Target, the Act minimal PKS acyl carrier protein from Actinomycetes: MRLTQADLVRAIRAAAGDSELADLDGDILELRFDELGYDSLALLEVAATLRRTHGITVPEDAVVELGTPAELLRFVNEGVR

Starting antibody Fv: VH: EVQLVQSGAEVKKPGESLKISCKGSGYTSTIRRIGWVRQMPGKGLEWMGMIVAFVDEVYYSEKFKVQVTISADKSISTAYLQWSSLKASDTAMYYCARPKSGRSTELAYWGQGTLVTVSS VL: DIVMTQTPLSLSVTPGQPASISCRSSQSLLRRNGKTYLHWYLQKPGQSPQLLIYEASNRASGVPDRFSGSGSGTDFTLKISRVEAEDVGVYYCMQTLHNTGTFGQGTKVEIK

In silico complex, binder last:
């Protein structure tokens, strides 16, 4: 099952709230997460939400290294086991 | 402590292929993001591209996009820079370098360099 | 394509005197998060480049406080308040705005 941008945006809003710096429903795939206003703690909460809602595991070291929504979506969609 | 160790100097002829390596080490041995930088003899630094090893995605400089292939083997914490057919103009020092994390963009850690000499 | 222009390309400085290097980008390096994606490097003779300043004004770990960076938008300055013999080498600015990078041409600093 492929995670969509809309799925990711719902998880972000649920885990960390809306962005104050950008419209999450806009063209955000290549924006860095810190440009969207999310730090590593927020992204760890997003990862936990994705585990609960989609059964997807994003290891902590991947959370730290994945810098954009596009990178995160590629990781979960192409690296899902 | 993060260290990037590059493969040794190469002397090649035009038309030959070459693959040079950059092995990451540190507290965690997982390679994450590695960029490549060219320095031609007597010239400045040129950013070639960067691989995001977790997702096997490469951000290329437009100048180098079709000139080289950047790849990684995460299982041995190694990134590669590869040419299918070397030219004399590829003679240069090649550095690998990486940021501290996916949240950073500055190249904080640098390898020692690999000198590539391409001549008849 | 972001063009990075350094001036001067060469600088000869009396020991103990200040030095100033300018870097100009063809477009703004300031992003909506308030960060400026401009970094400074020093390459000492025979060595790999080393990071001096990141995000326009932050000194990297271990960099002496005689090095400072300033500027925003498109115009940036690296200052060395008192040049020492160990500061000789080539200084580069670098932009990293769109997940790629571009270096300036470099500024060679010598002691006279």
């Amino acid at each position: 099952m492929r995670l969509t941008q809309a799925d990711l945006v719902r998880a972000i809003r649920a885990a960390a709230g809306d962005s104050e710096l950008a419209d999450l429903d806009g063209d955000i795939l290549e924006l860095r997460f810190d440009e969207l206003g999310y730090d590593s703690l927020a992204l760890l909460e997003v990862a936990a939400t994705l585990r609960r809602t989609h059964g997807i595991t994003v290891p902590e070291d991947a959370v730290v290294e994945l810098g954009t929504p596009a990178e995160l979506l590629r990781f979960v969609n192409e690296g899902v086991r | 402590e993060v260290q990037l160790v590059q493969s040794g100097a190469e002397v090649k002829k035009p038309g030959e292929s070459l693959k040079i390596s950059c092995k990451g080490s540190g507290y965690t041995s997982t390679i994450r993001r590695i960029g490549w930088v060219r320095q031609m003899p007597g010239k400045g630094l040129e950013w070639m591209g960067m691989i995001v090893a977790f997702v096997d995605e490469v951000y290329y400089s437009e100048k180098f996009k079709v000139q080289v292939t950047i790849s990684a083997d995460k299982s041995i914490s190694t990134a590669y820079l590869q040419w299918s057919s070397l030219k004399a103009s590829d003679t240069a020092m090649y550095y690998c370098a990486r940021p501290k994390s996916g949240r950073s963009t500055e190249l904080a850690y640098w390898g020692q360099g690999t000198l590539v000499t391409v001549s008849s | 394509d972001i063009v990075m222009t350094q001036t001067p390309l060469s600088l000869s400085v009396t020991p103990g005197q200040p030095a100033s290097i300018s870097c100009r980008s063809s477009q703004s390096l300031l992003r909506r998060n308030g960060k400026t994606y401009l970094h400074w490097y020093l390459q000492k003779p025979g060595q790999s480049p080393q990071l001096l300043i990141y995000e326009a004004s932050n000194r990297a770990s271990g960099v002496p406080d005689r090095f400072s960076g300033s500027g925003s938008g498109t115009d940036f300055t690296l200052k060395i308040s008192r040049v020492e013999a160990e500061d000789v080498g080539v200084y580069y600015c670098m932009q990293t705005l769109h997940n790629t990078g571009t270096f300036g041409q470099g500024t060679k600093v010598e002691i006279k």

The site is largely helical and acidic, with D34, E35, D61, E65 and E71 set among hydrophobic residues and two arginines, R32 and R74. At the start, the heavy chain (HC) mainly covers the stretch from D61 to F75, while the light chain (LC) meets L21, D34 and E35. Binder residues carry an HC or LC prefix, and unprefixed residues are the target's. Numbering is sequential along each chain. All structures and outcomes here are computational predictions, untested by experiment.

## Variant 1: HC V52->A

HC V52, in CDR-H2, rests against target E71. With alanine there, the variant ranks far worse than the start, and no reliable binding mode emerges. Removing two methyl groups probably leaves a gap in the packing. The start remains the baseline.

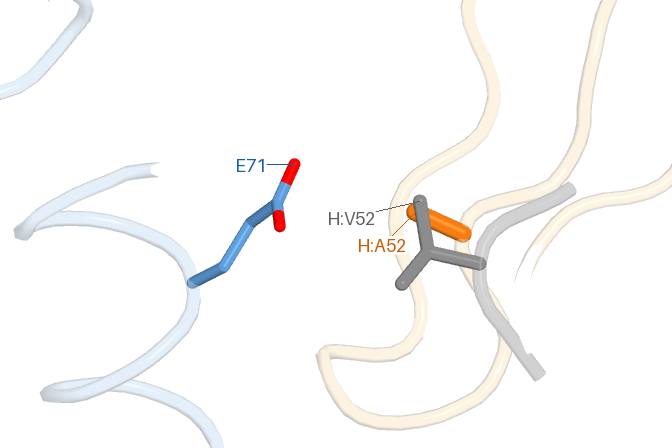
HC V52->A overlaid on the earlier pose near target E71, with the old side chain gray, the new one orange and the target blue. These views use one predicted model apiece and draw its polar contacts as dashes; the description keeps to bonds found in a majority of the models.

## Variant 2: HC R103->W

In CDR-H3, HC R103 only grazes D34, S40 and V64. Tryptophan makes the modelled interaction stronger and enters the baseline. It lies against F33, D34, Y38, D39, S40, L43 and V64 and hydrogen-bonds to the V63 backbone. Filling this partly hydrophobic patch apparently outweighs a lost contact between HC F54 and target F75.

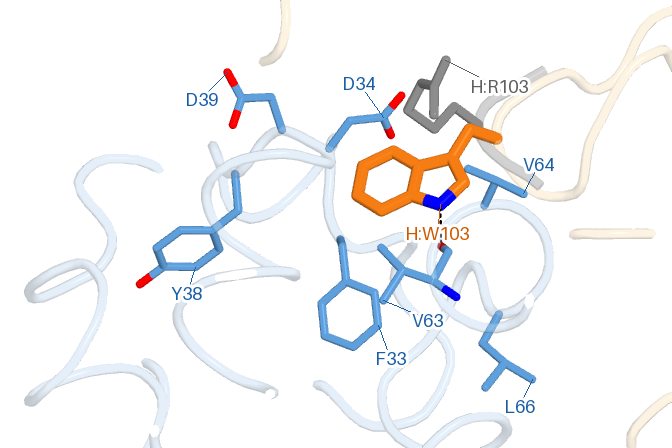
HC R103->W with target F33, D34, Y38, D39, V63 and V64.

## Variant 3: HC R33->Y

HC R33, in CDR-H1, forms a salt bridge with E71 and a hydrogen bond to the E65 backbone. Predicted affinity falls sharply with tyrosine. The antibody can no longer be placed with confidence, plausibly because a neutral ring cannot replace the charge pair.

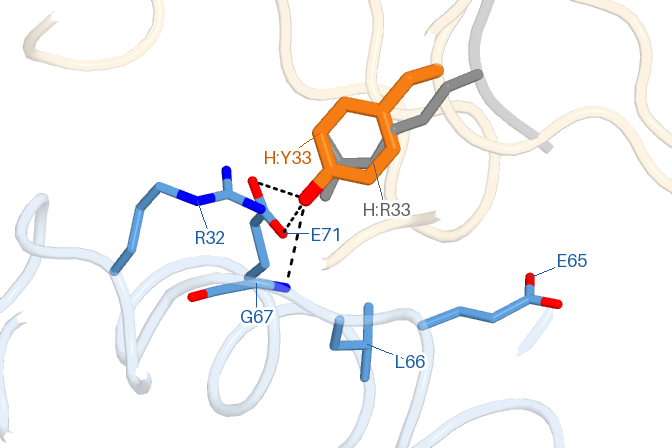
HC R33->Y with target R32, E65, L66, G67 and E71.

## Variant 4: HC V52->Y

The valine against E71 now becomes a much larger aromatic residue. This is predicted to destabilize the complex severely, and the binding geometry is uncertain. Taken with the alanine result, it suggests a snug space suited to something of valine's size.

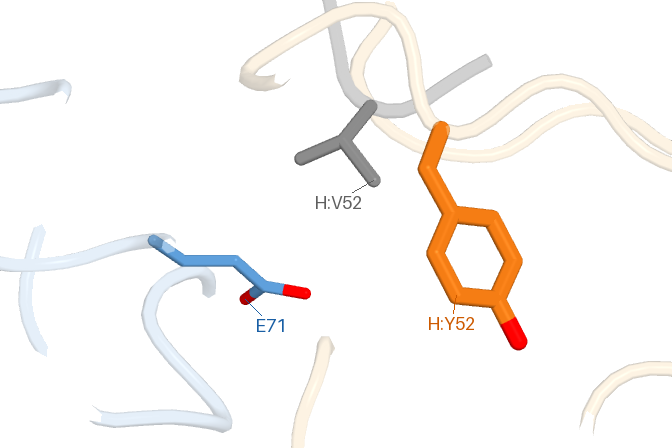
HC V52->Y beside target E71.

## Variant 5: HC W103->E

Glutamate replaces the tryptophan covering the patch around F33, L43 and V64. The variant ranks worse than the baseline. Only a hydrogen bond from the glutamate's backbone to target R32 replaces that packing, and HC G102 loses its backbone bond to V64. A carboxylate likely suits neither the hydrophobic surface nor nearby D34 and D39.

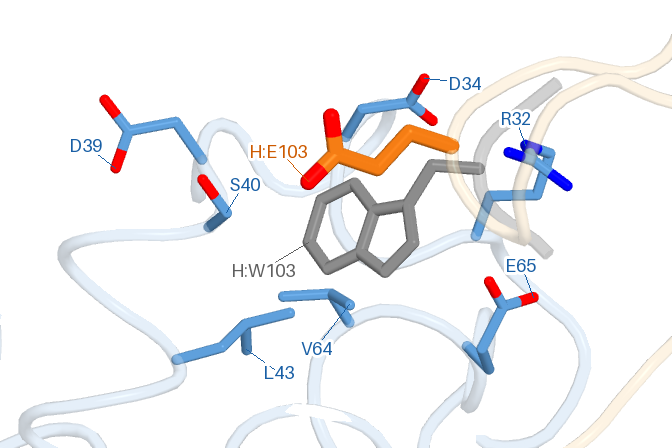
HC W103->E with target R32, D34, D39, S40, L43 and V64.

## Variant 6: HC R32->G

In the baseline, this CDR-H1 arginine makes salt bridges with D61 and E65 and hydrogen-bonds to the D61 backbone. Predicted affinity rises with glycine, which is carried forward. Glycine hardly reaches E65, but HC F54 regains F75 and LC R32 gains contact with E35. The arginine's bulk may have kept neighbouring loops from seating well.

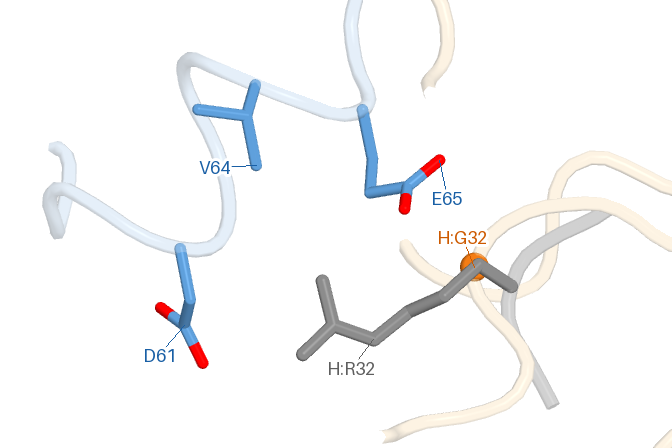
HC R32->G with target D61, V64 and E65.

## Variant 7: LC R32->F

LC R32, in CDR-L1, lies along L21 and E35 and donates a hydrogen bond to the L21 backbone. The phenylalanine variant is expected to be a weaker binder. The ring keeps the packing but cannot make that bond. LC N33 also lets go of D34, and LC L97 of target R32, so lost polar contacts are the likely cost.

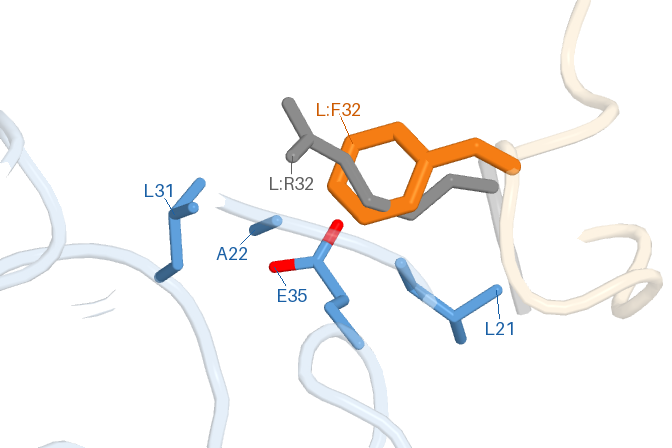
LC R32->F with target L21, A22, L31 and E35.

## Variant 8: HC W103->F

A smaller ring replaces the tryptophan that spans the F33 patch and bonds to the V63 backbone. The substitution is predicted to stabilize the complex, giving a new baseline. Phenylalanine retains F33, D39, S40, L43 and V64 while giving up D34, Y38 and the V63 bond, and the HC G102 backbone gains a hydrogen bond to target R32. It may simply fit more comfortably, though the contacts alone do not explain the gain.

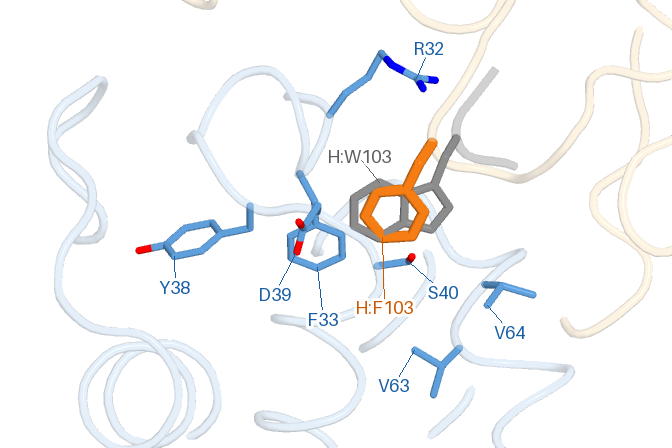
HC W103->F with target R32, F33, Y38, D39, S40, V63 and V64.

## Variant 9: HC R33->S

HC R33 still holds E71 and the E65 backbone, and now sits near the like-charged target R32. With serine, the modelled interaction gets much weaker. Its backbone hydrogen-bonds to E65, but the salt bridge is gone. That charge pair seems to matter far more than any relief from repulsion.

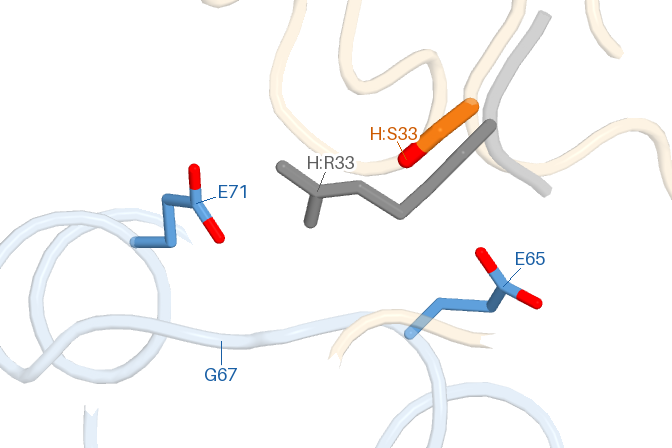
HC R33->S with target E65, G67 and E71.

## Variant 10: HC F54->Y

HC F54, in CDR-H2, nestles among D61, A62, E65 and F75. Tyrosine ranks about the same, so phenylalanine stays. The ring keeps all these neighbours and adds a hydrogen bond to D61, which perhaps only repays the cost of stripping water from the two groups.

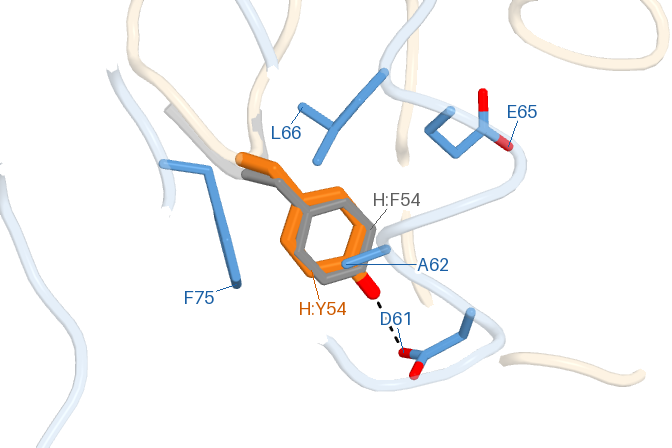
HC F54->Y with target D61, A62, E65 and F75.

## Variant 11: HC V55->R

Next along CDR-H2, HC V55 leans on R74 and F75. Arginine makes predicted affinity fall steeply, leaving no dependable pose to inspect. A long cationic side chain could both crowd this spot and repel R74.

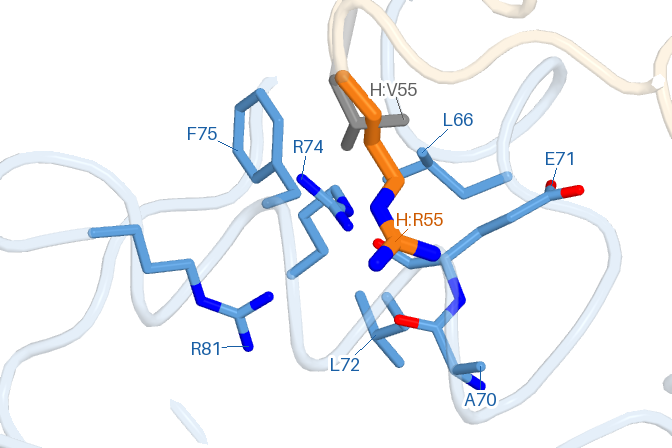
HC V55->R overlaid on the earlier pose, with target L66, E71, R74 and F75.

## Variant 12: HC G32->R

Arginine returns in place of the glycine that just brushes E65, this time alongside HC F103. The variant ranks far worse. The arginine again bonds to the D61 backbone and pairs with E65, so its contacts do not account for the drop. A steric or desolvation cost would fit the results in both directions.

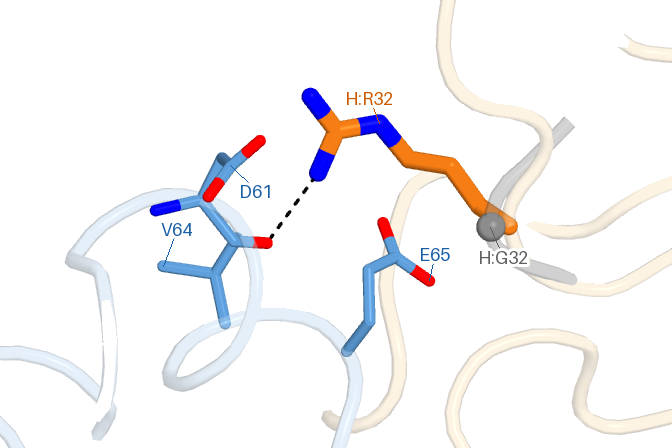
HC G32->R with target D61, V64 and E65.

## Variant 13: HC F54->W

This substitution enlarges the ring lying against D61, A62, E65 and F75. Predicted affinity is essentially unchanged, and the baseline stands. The indole touches the same residues, suggesting that the extra bulk is accommodated but finds nothing more to grip.

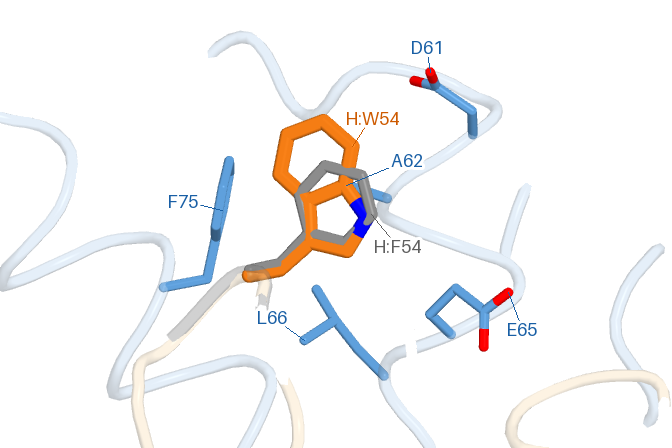
HC F54->W with target D61, A62, E65 and F75.

## Variant 14: HC F54->M

Here the same phenylalanine, between D61, E65 and F75, gives way to a flexible thioether. The modelled interaction gets weaker. Methionine keeps A62 and F75 and reaches L66, but loses D61 and E65, and a new hydrogen bond from HC S29 to D61 does not compensate. A broad, flat ring appears to cover this surface better.

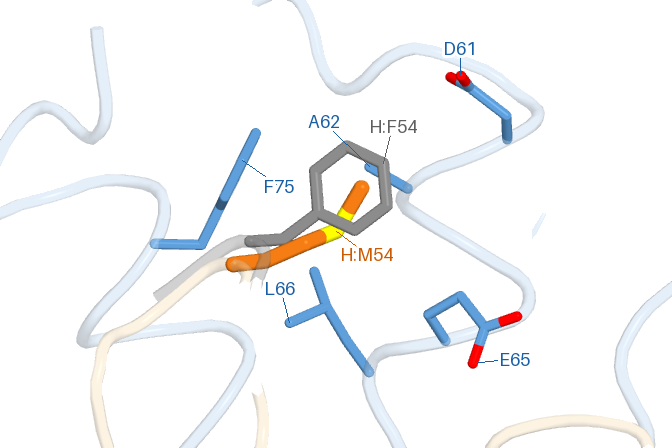
HC F54->M with target D61, A62, E65, L66 and F75.

## Variant 15: HC V55->I

Isoleucine adds one carbon to the valine contacting R74 and F75. The variant ranks roughly level with the baseline and is not adopted. Both contacts persist and E71 is added, so the position seems to tolerate modest growth in a branched, nonpolar side chain.

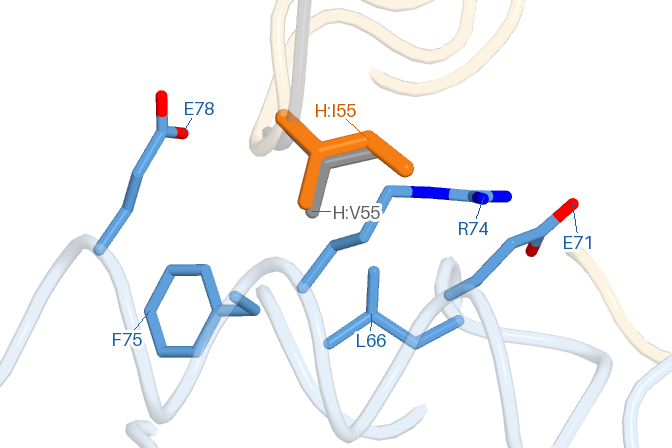
HC V55->I with target E71, R74 and F75.

## Variant 16: LC Y37->G

LC Y37, in CDR-L1, hydrogen-bonds to D34. Removing its side chain leaves the modelled interaction about as strong, and the baseline keeps tyrosine. Glycine makes no lasting target contact. New backbone hydrogen bonds, from HC V55 to R74 and from HC S104 to target R32, may offset the loss, or the original bond may contribute little.

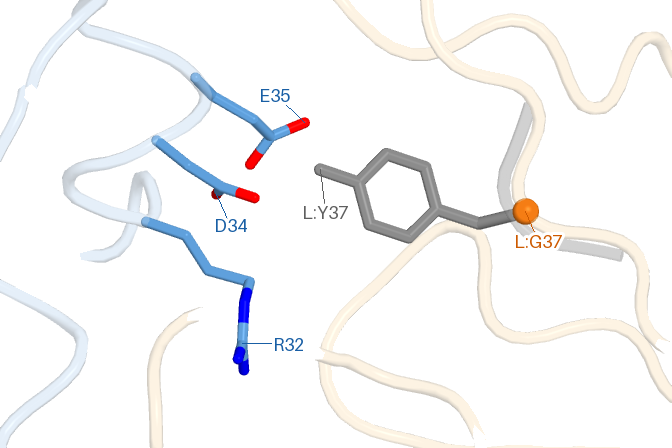
LC Y37->G with target R32, D34 and E35.

## Variant 17: HC V55->E

An acid replaces the valine against R74 and F75. This variant is expected to be a far weaker binder, and no trustworthy complex is predicted. Although glutamate could in principle pair with R74, both charges fare badly here, which points to a need for nonpolar packing.

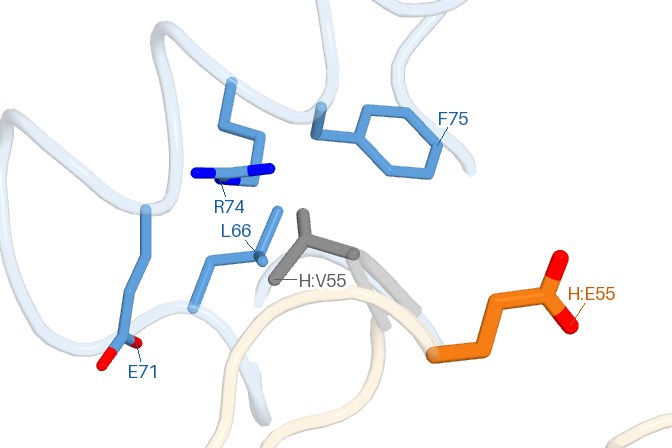
HC V55->E overlaid on the earlier pose, with target L66, E71, R74 and F75.

## The final design and what the target wants

The best design is variant 8, which carries HC R32->G and HC R103->F and ranks far better than the start.

Its sequence: VH: EVQLVQSGAEVKKPGESLKISCKGSGYTSTIGRIGWVRQMPGKGLEWMGMIVAFVDEVYYSEKFKVQVTISADKSISTAYLQWSSLKASDTAMYYCARPKSGFSTELAYWGQGTLVTVSS VL: DIVMTQTPLSLSVTPGQPASISCRSSQSLLRRNGKTYLHWYLQKPGQSPQLLIYEASNRASGVPDRFSGSGSGTDFTLKISRVEAEDVGVYYCMQTLHNTGTFGQGTKVEIK

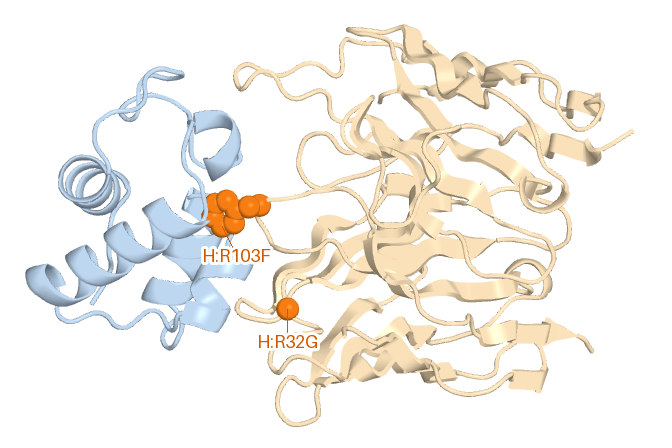
The final complex, with the target pale blue, the binder pale orange and the substitutions HC R32->G and HC R103->F as orange spheres.

The predictions favor an aromatic residue at HC 103 against target F33, L43 and V64, with phenylalanine ahead of tryptophan and both ahead of arginine or glutamate. They also favor arginine at HC 33 to pair with E71. In CDR-H2, the preferred residues are valine at HC 52, an aromatic ring at HC 54, and valine or isoleucine at HC 55. On the light chain, LC R32 with its bond to the L21 backbone ranks above phenylalanine, whereas the LC Y37 side chain looks dispensable.

The changes to avoid, on these predictions, are shrinking or greatly enlarging HC 52, removing the charge at HC 33 or the ring at HC 54, and placing either charge at HC 55. Acidic as the site is, it does not reward positive charge everywhere: at HC 32, glycine is favored over an arginine that forms salt bridges.